Mutations in a minibinder against a Nannocystis GreA/GreB family elongation factor

The binder covers a surface of the Nannocystis GreA/GreB family elongation factor where short helices, strands and loops meet. Methionines and prolines give this surface a largely nonpolar character, with backbone groups, a serine and an arginine providing polar sites.

Target sequence: MSGSKVQFGAKVKILNVDSKEEQTVQIVGPEEADMKQGRIAVNSPLARALLSHDVGDEVKVMMPAGSRTFRILEISYS

Starting binder, 81 residues: SNNEEIREEVYDALYELWKDLNAGSSAEILIARFKKVLKLAKGASKKTRERAIEFLEENLEMMDLTEEQRRELEREIEEVR

At the start, Y11, L14, Y15 and W18 on binder helix 1 gather around target P64, joined by F55 from helix 3. Binder W18, L21 and M62 lie against target P45, and binder N22 forms hydrogen bonds nearby. Both chains have an M62.

All structures are computed, and every binding outcome is a prediction from a modeled interface, not a measurement. Each round mutates the template, meaning the best binder so far, and is compared with it.

1. K to E at position 19, with L to I at position 21, is neutral for predicted binding. Binder E19 rests against target M35, which K19 only grazes, and I21 keeps the contact with target P45. Binder N22 loses target M35 and F55 loses target M62, so gains and losses may cancel. Neither mutation is kept.

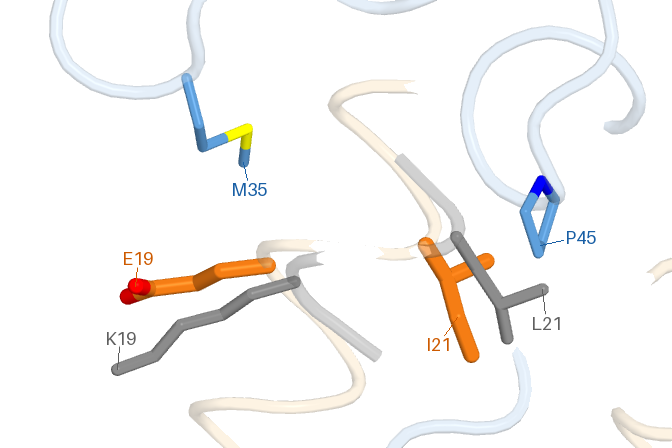
K to E at position 19 and L to I at position 21 near target M35 and P45, with old side chains gray, new ones orange and target residues blue. Here and below, any dashes link polar atoms that lie close in one sampled model; the description keeps to bonds found in a majority of the models.

2. Y to S at position 15, with L to I at position 21, produces far looser predicted binding than the template. The variant has no reliable placement on the target. Serine is probably too small to replace the ring lying against target P64, although its effect is not isolated.

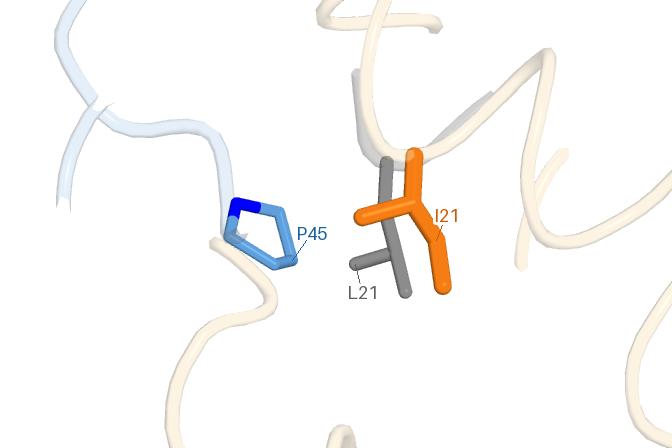
L to I at position 21, with target P45.

3. S to E at position 45 leaves the binder's predicted affinity essentially unaltered. Neither residue makes a lasting target contact from this binder loop, which may explain why the added charge matters little. The template is unchanged.

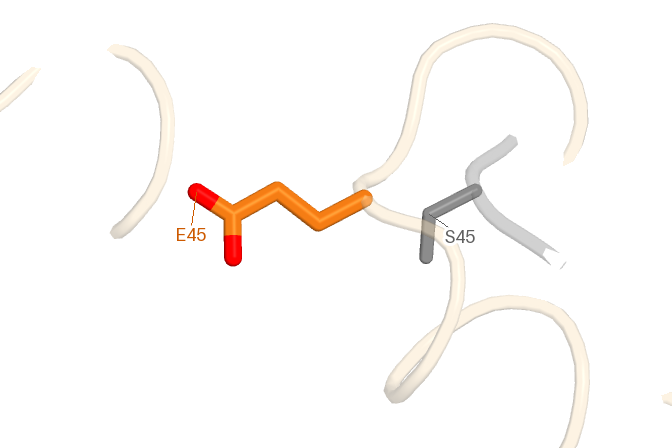
S to E at position 45, with no target residue near enough to draw.

4. E to K at position 8, with K to Y at position 19, is a winner for predicted binding. Position 8 has no stable target contact before or after, whereas Y19 settles onto target M35, which the lysine hardly reaches. Aromatic rings pair well with methionine, making Y19 the likelier contributor, though the two are not tested separately. Both enter the template.

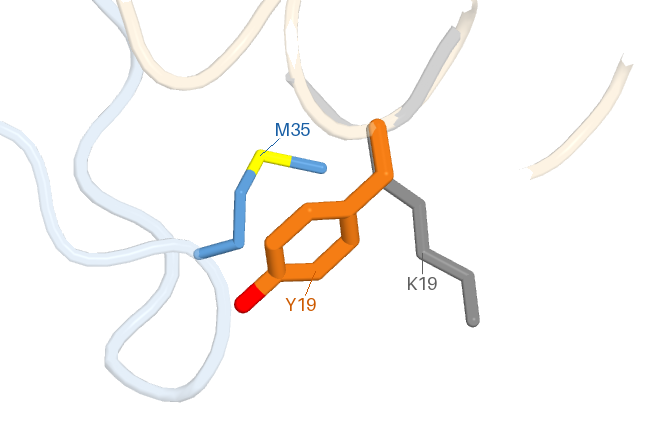
K to Y at position 19, with target M35.

5. L to K at position 21, with N to A at position 22, gives much looser modeled binding. No dependable bound arrangement emerges. In the template, binder N22 hydrogen-bonds to target S44 and the backbones of target A41 and L46. Alanine cannot form side-chain hydrogen bonds, and lysine brings a charge beside nonpolar target P45, so either mutation could be responsible.

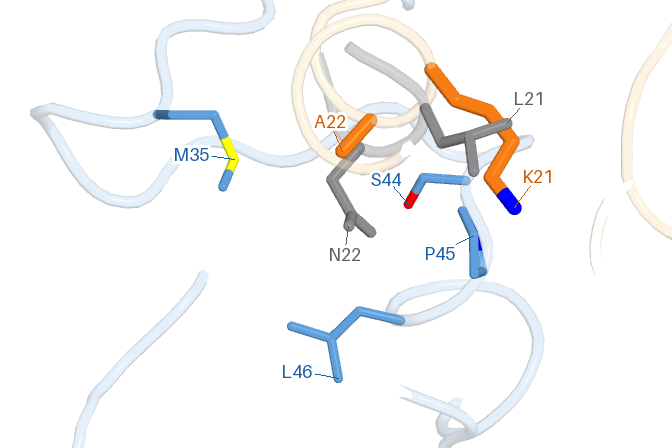
L to K at position 21 and N to A at position 22, laid onto the template's pose, with target M35, S44, P45 and L46.

6. L to I at position 21, on its own, decreases predicted affinity. Both isomers touch target P45, so the contacts do not explain the loss. Isoleucine branches closer to the backbone and may fit this helical site less well, a cost possibly masked in round 1 by the different residue at position 19.

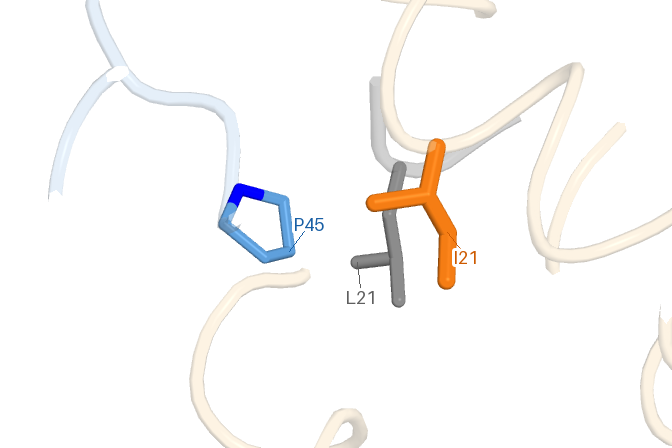
L to I at position 21, beside target P45.

7. Y to R at position 19, with A to L at position 23, rates as neutral for computed binding. Binder R19 largely withdraws from target M35, while the larger L23 in the adjoining loop reaches target A33 and M35. One contact may compensate for the other, amid further shifts that include a lost hydrogen bond from binder N22 to target L46. The template stands.

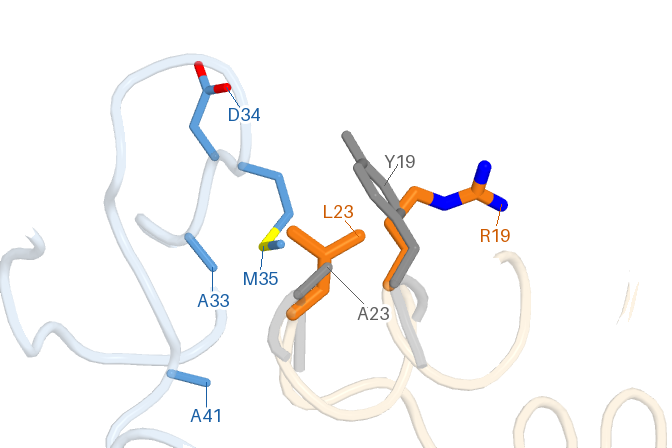
Y to R at position 19 and A to L at position 23, with target A33, D34, M35 and A41.

8. R to Q at position 51, with M to E at position 62, produces looser predicted binding. On helix 3, Q51 loses the arginine's hydrogen bonds to the backbone of target M63 and P64. Binder E62 stays against target R48 but leaves target P45. Any attraction between the opposite charges appears insufficient to cover these losses.

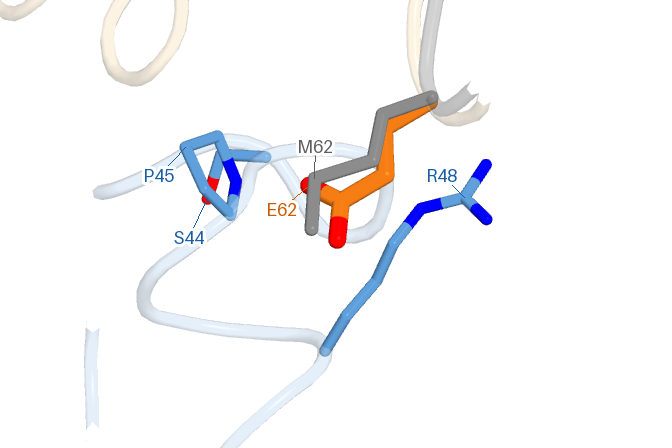
M to E at binder position 62, with target S44, P45 and R48.

9. F to A at position 55 sharply decreases predicted affinity. The template's ring spans target M62, M63 and P64, and without it the binder cannot be placed with confidence. This single mutation suggests that F55 is a principal nonpolar anchor, one a methyl group cannot replace.

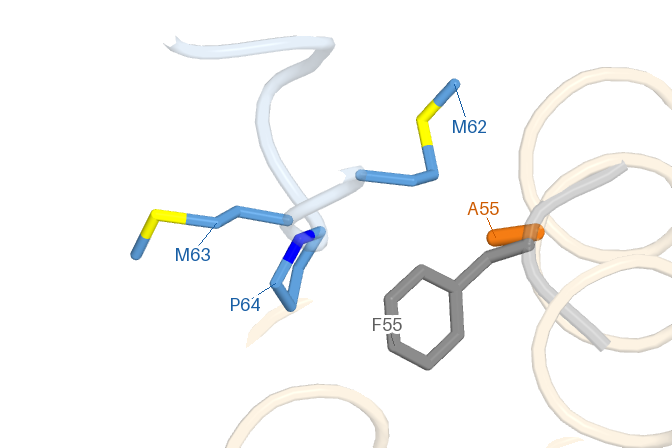
F to A at position 55, laid onto the template's pose, with target M62, M63 and P64.

10. R to Y at position 51 is a loser for modeled binding. Binder Y51 meets target M62 and hydrogen-bonds to the backbone of target M63 and G66, giving up the bond to P64. These ample contacts do not account for the decline. A flexible, charged side chain may suit this site better than a rigid ring.

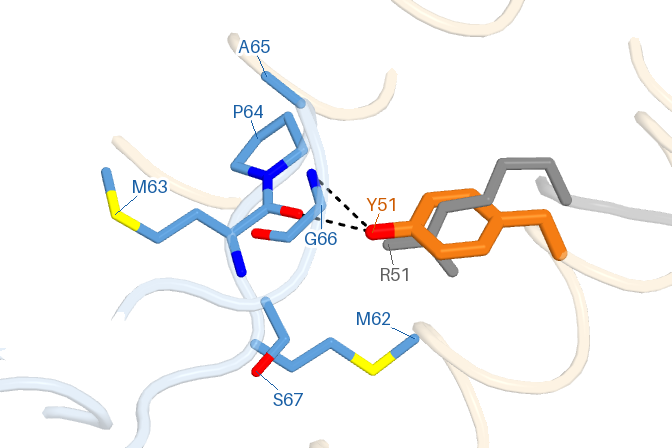
R to Y at position 51, with target M62 through S67.

11. Y to W at position 15, with Y to F at position 19, yields looser predicted binding than the template. Binder W15 touches target M63 as well as P64, but lacks the tyrosine's hydrogen bond to the target A65 backbone. F19 still covers target M35, while binder R51 loses its bonds to the target backbone. Lost polar contacts or added bulk may contribute, but neither mutation can be singled out.

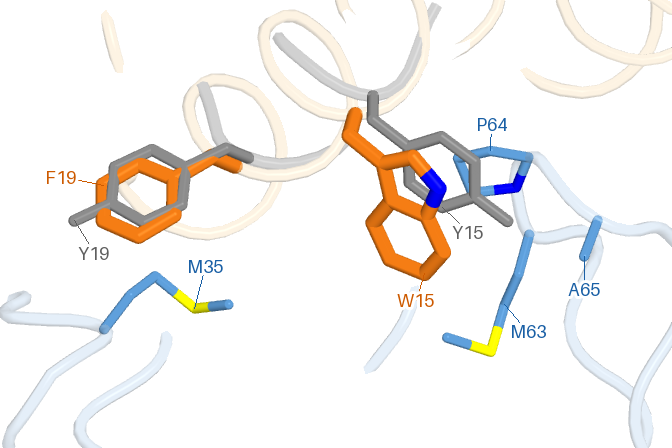
Y to W at position 15 and Y to F at position 19, with target M35, M63, P64 and A65.

12. L to S at position 21, with F to L at position 55, greatly lowers expected affinity. The variant finds no convincing position on the target. Both side chains shrink, probably thinning the nonpolar cover over target P45 and target M62 to P64 at once. Whether leucine alone could serve at position 55 remains open.

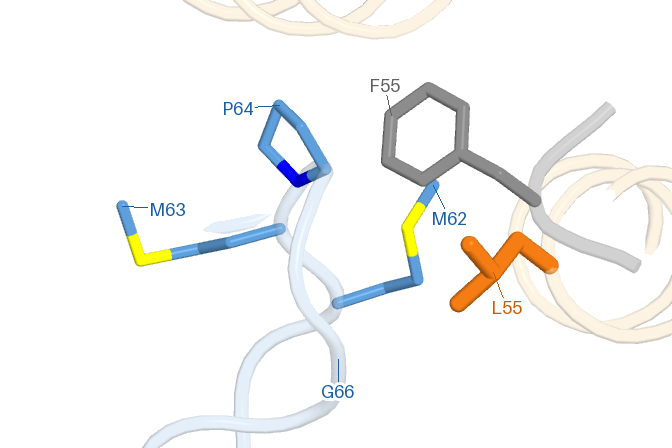
F to L at position 55, with target M62, M63, P64 and G66.

13. L to N at position 21, with E to Q at position 61, comes out behind in predicted binding. Binder N21 still touches target P45, and loop position 61 has no persistent target contact in either form. The contacts offer no explanation, but a polar amide is plausibly a poorer partner than leucine for a proline ring.

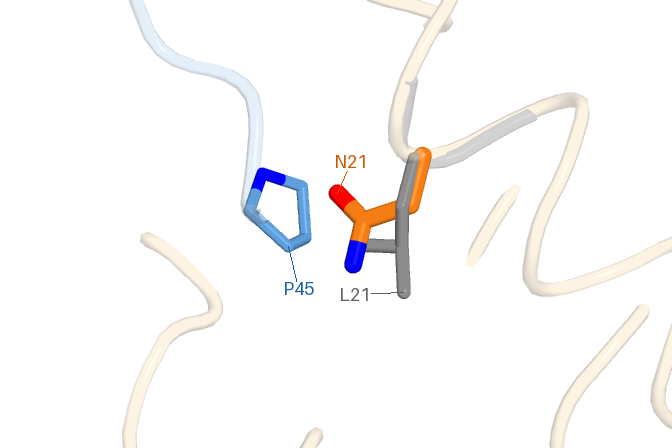
L to N at position 21, with target P45.

14. M to Y at binder position 62 produces tighter predicted binding. Tyrosine keeps both partners, target P45 and R48, and its flat ring may fit proline and arginine better than methionine does. Binder E54 gains contact with target M62 and binder N59 hydrogen-bonds to that residue's backbone, although Y11 leaves target P64. Y62 joins the template.

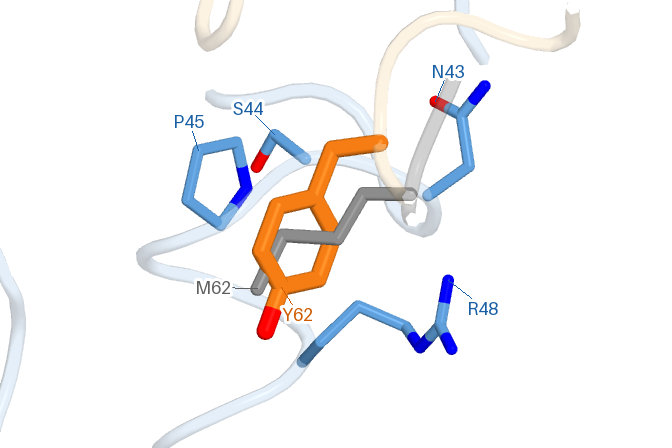
M to Y at binder position 62, with target N43, S44, P45 and R48.

15. K to P at position 46 does not appreciably alter computed affinity. This helix 3 position has no regular target contact with either residue. Binder R51 loses its hydrogen bonds to target M63 and P64, suggesting that they are dispensable here. The mutation is not carried forward.

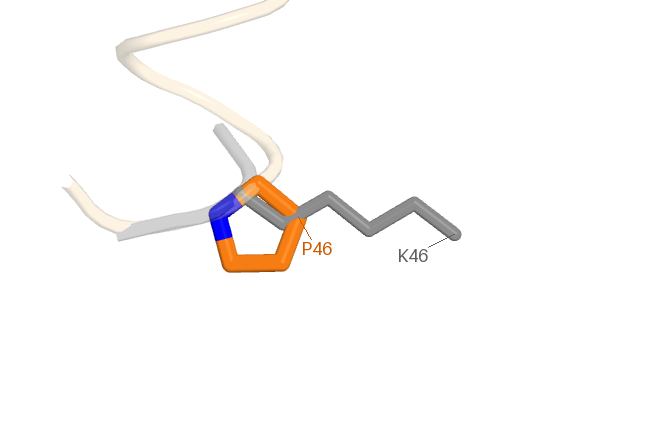
K to P at position 46, with no target residue close enough to show.

16. Y to K at position 15, with A to G at position 23, is a winner for predicted binding. Binder K15 still lies against target P64, presumably through its hydrocarbon stem, and G23 only brushes target P30 and A33. Binder Y11 now reaches target P64 and A65, and W18 adds target M35. The slimmer residues may let these neighbors settle closer, but their shares are unresolved. Both enter the template.

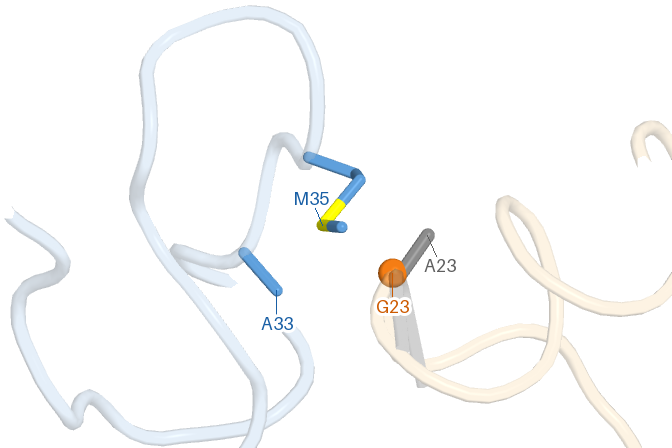
A to G at position 23, with target A33 and M35.

17. L to I at position 21, with Y to Q at position 62, produces far looser modeled binding. Both new residues touch target P45, but Q62 loses target R48, and binder W18 and N22 lose their contacts with target P45. Removing the ring probably compounds the isoleucine penalty seen in round 6. Neither mutation is kept.

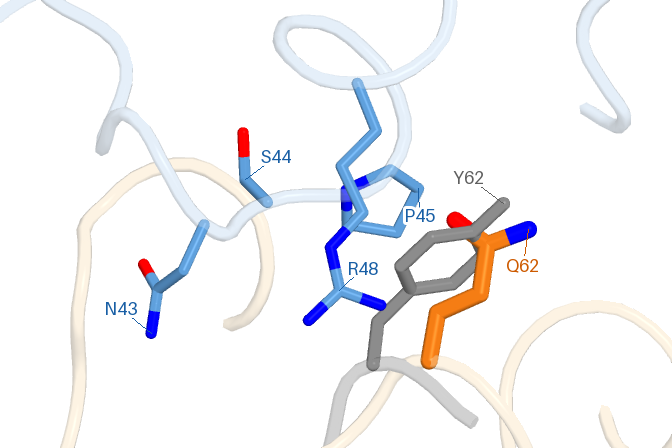
Y to Q at binder position 62, with target N43, S44, P45 and R48.

The best design overall is the template from round 16, carrying K8, K15, Y19, G23 and Y62. Its predicted binding is far better than that of the starting design, and its interface is modeled with confidence.

Final binder: SNNEEIRKEVYDALKELWYDLNGGSSAEILIARFKKVLKLAKGASKKTRERAIEFLEENLEYMDLTEEQRRELEREIEEVR

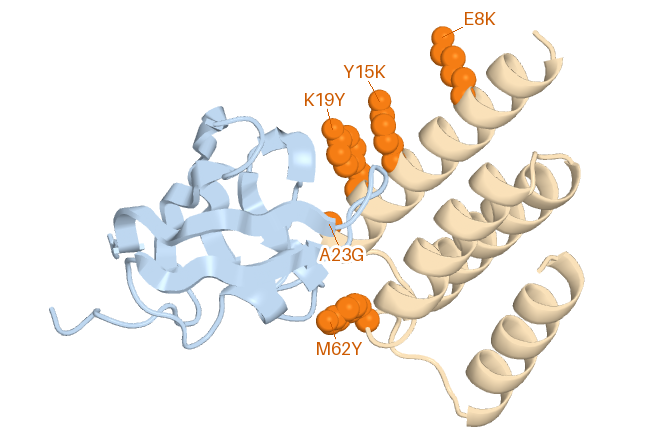
The final complex, with the target pale blue, the binder pale orange and side chains that differ from the start as orange spheres.

The predictions favor a binder that surrounds target P45 and P64 with nonpolar side chains. Binder W18, never mutated here, bridges both prolines, while Y11, L14 and a large ring at position 55 cover the target's P64 loop. Near target P45, the preferred binder residues are leucine at 21 and tyrosine at 62, which also meets target R48. Binder N22 supplies hydrogen bonds, and arginine is preferred to tyrosine at 51. Paired mutations support tyrosine at binder position 19 against target M35, along with lysine at 15 and glycine at 23.

The predictions argue against shrinking binder F55, placing isoleucine or polar residues at 21, or using glutamate or glutamine at 62, serine at 15 or alanine at 22, although most of these are seen only in pairs. The single mutations outside the interface, at binder positions 45 and 46, offer no predicted gain.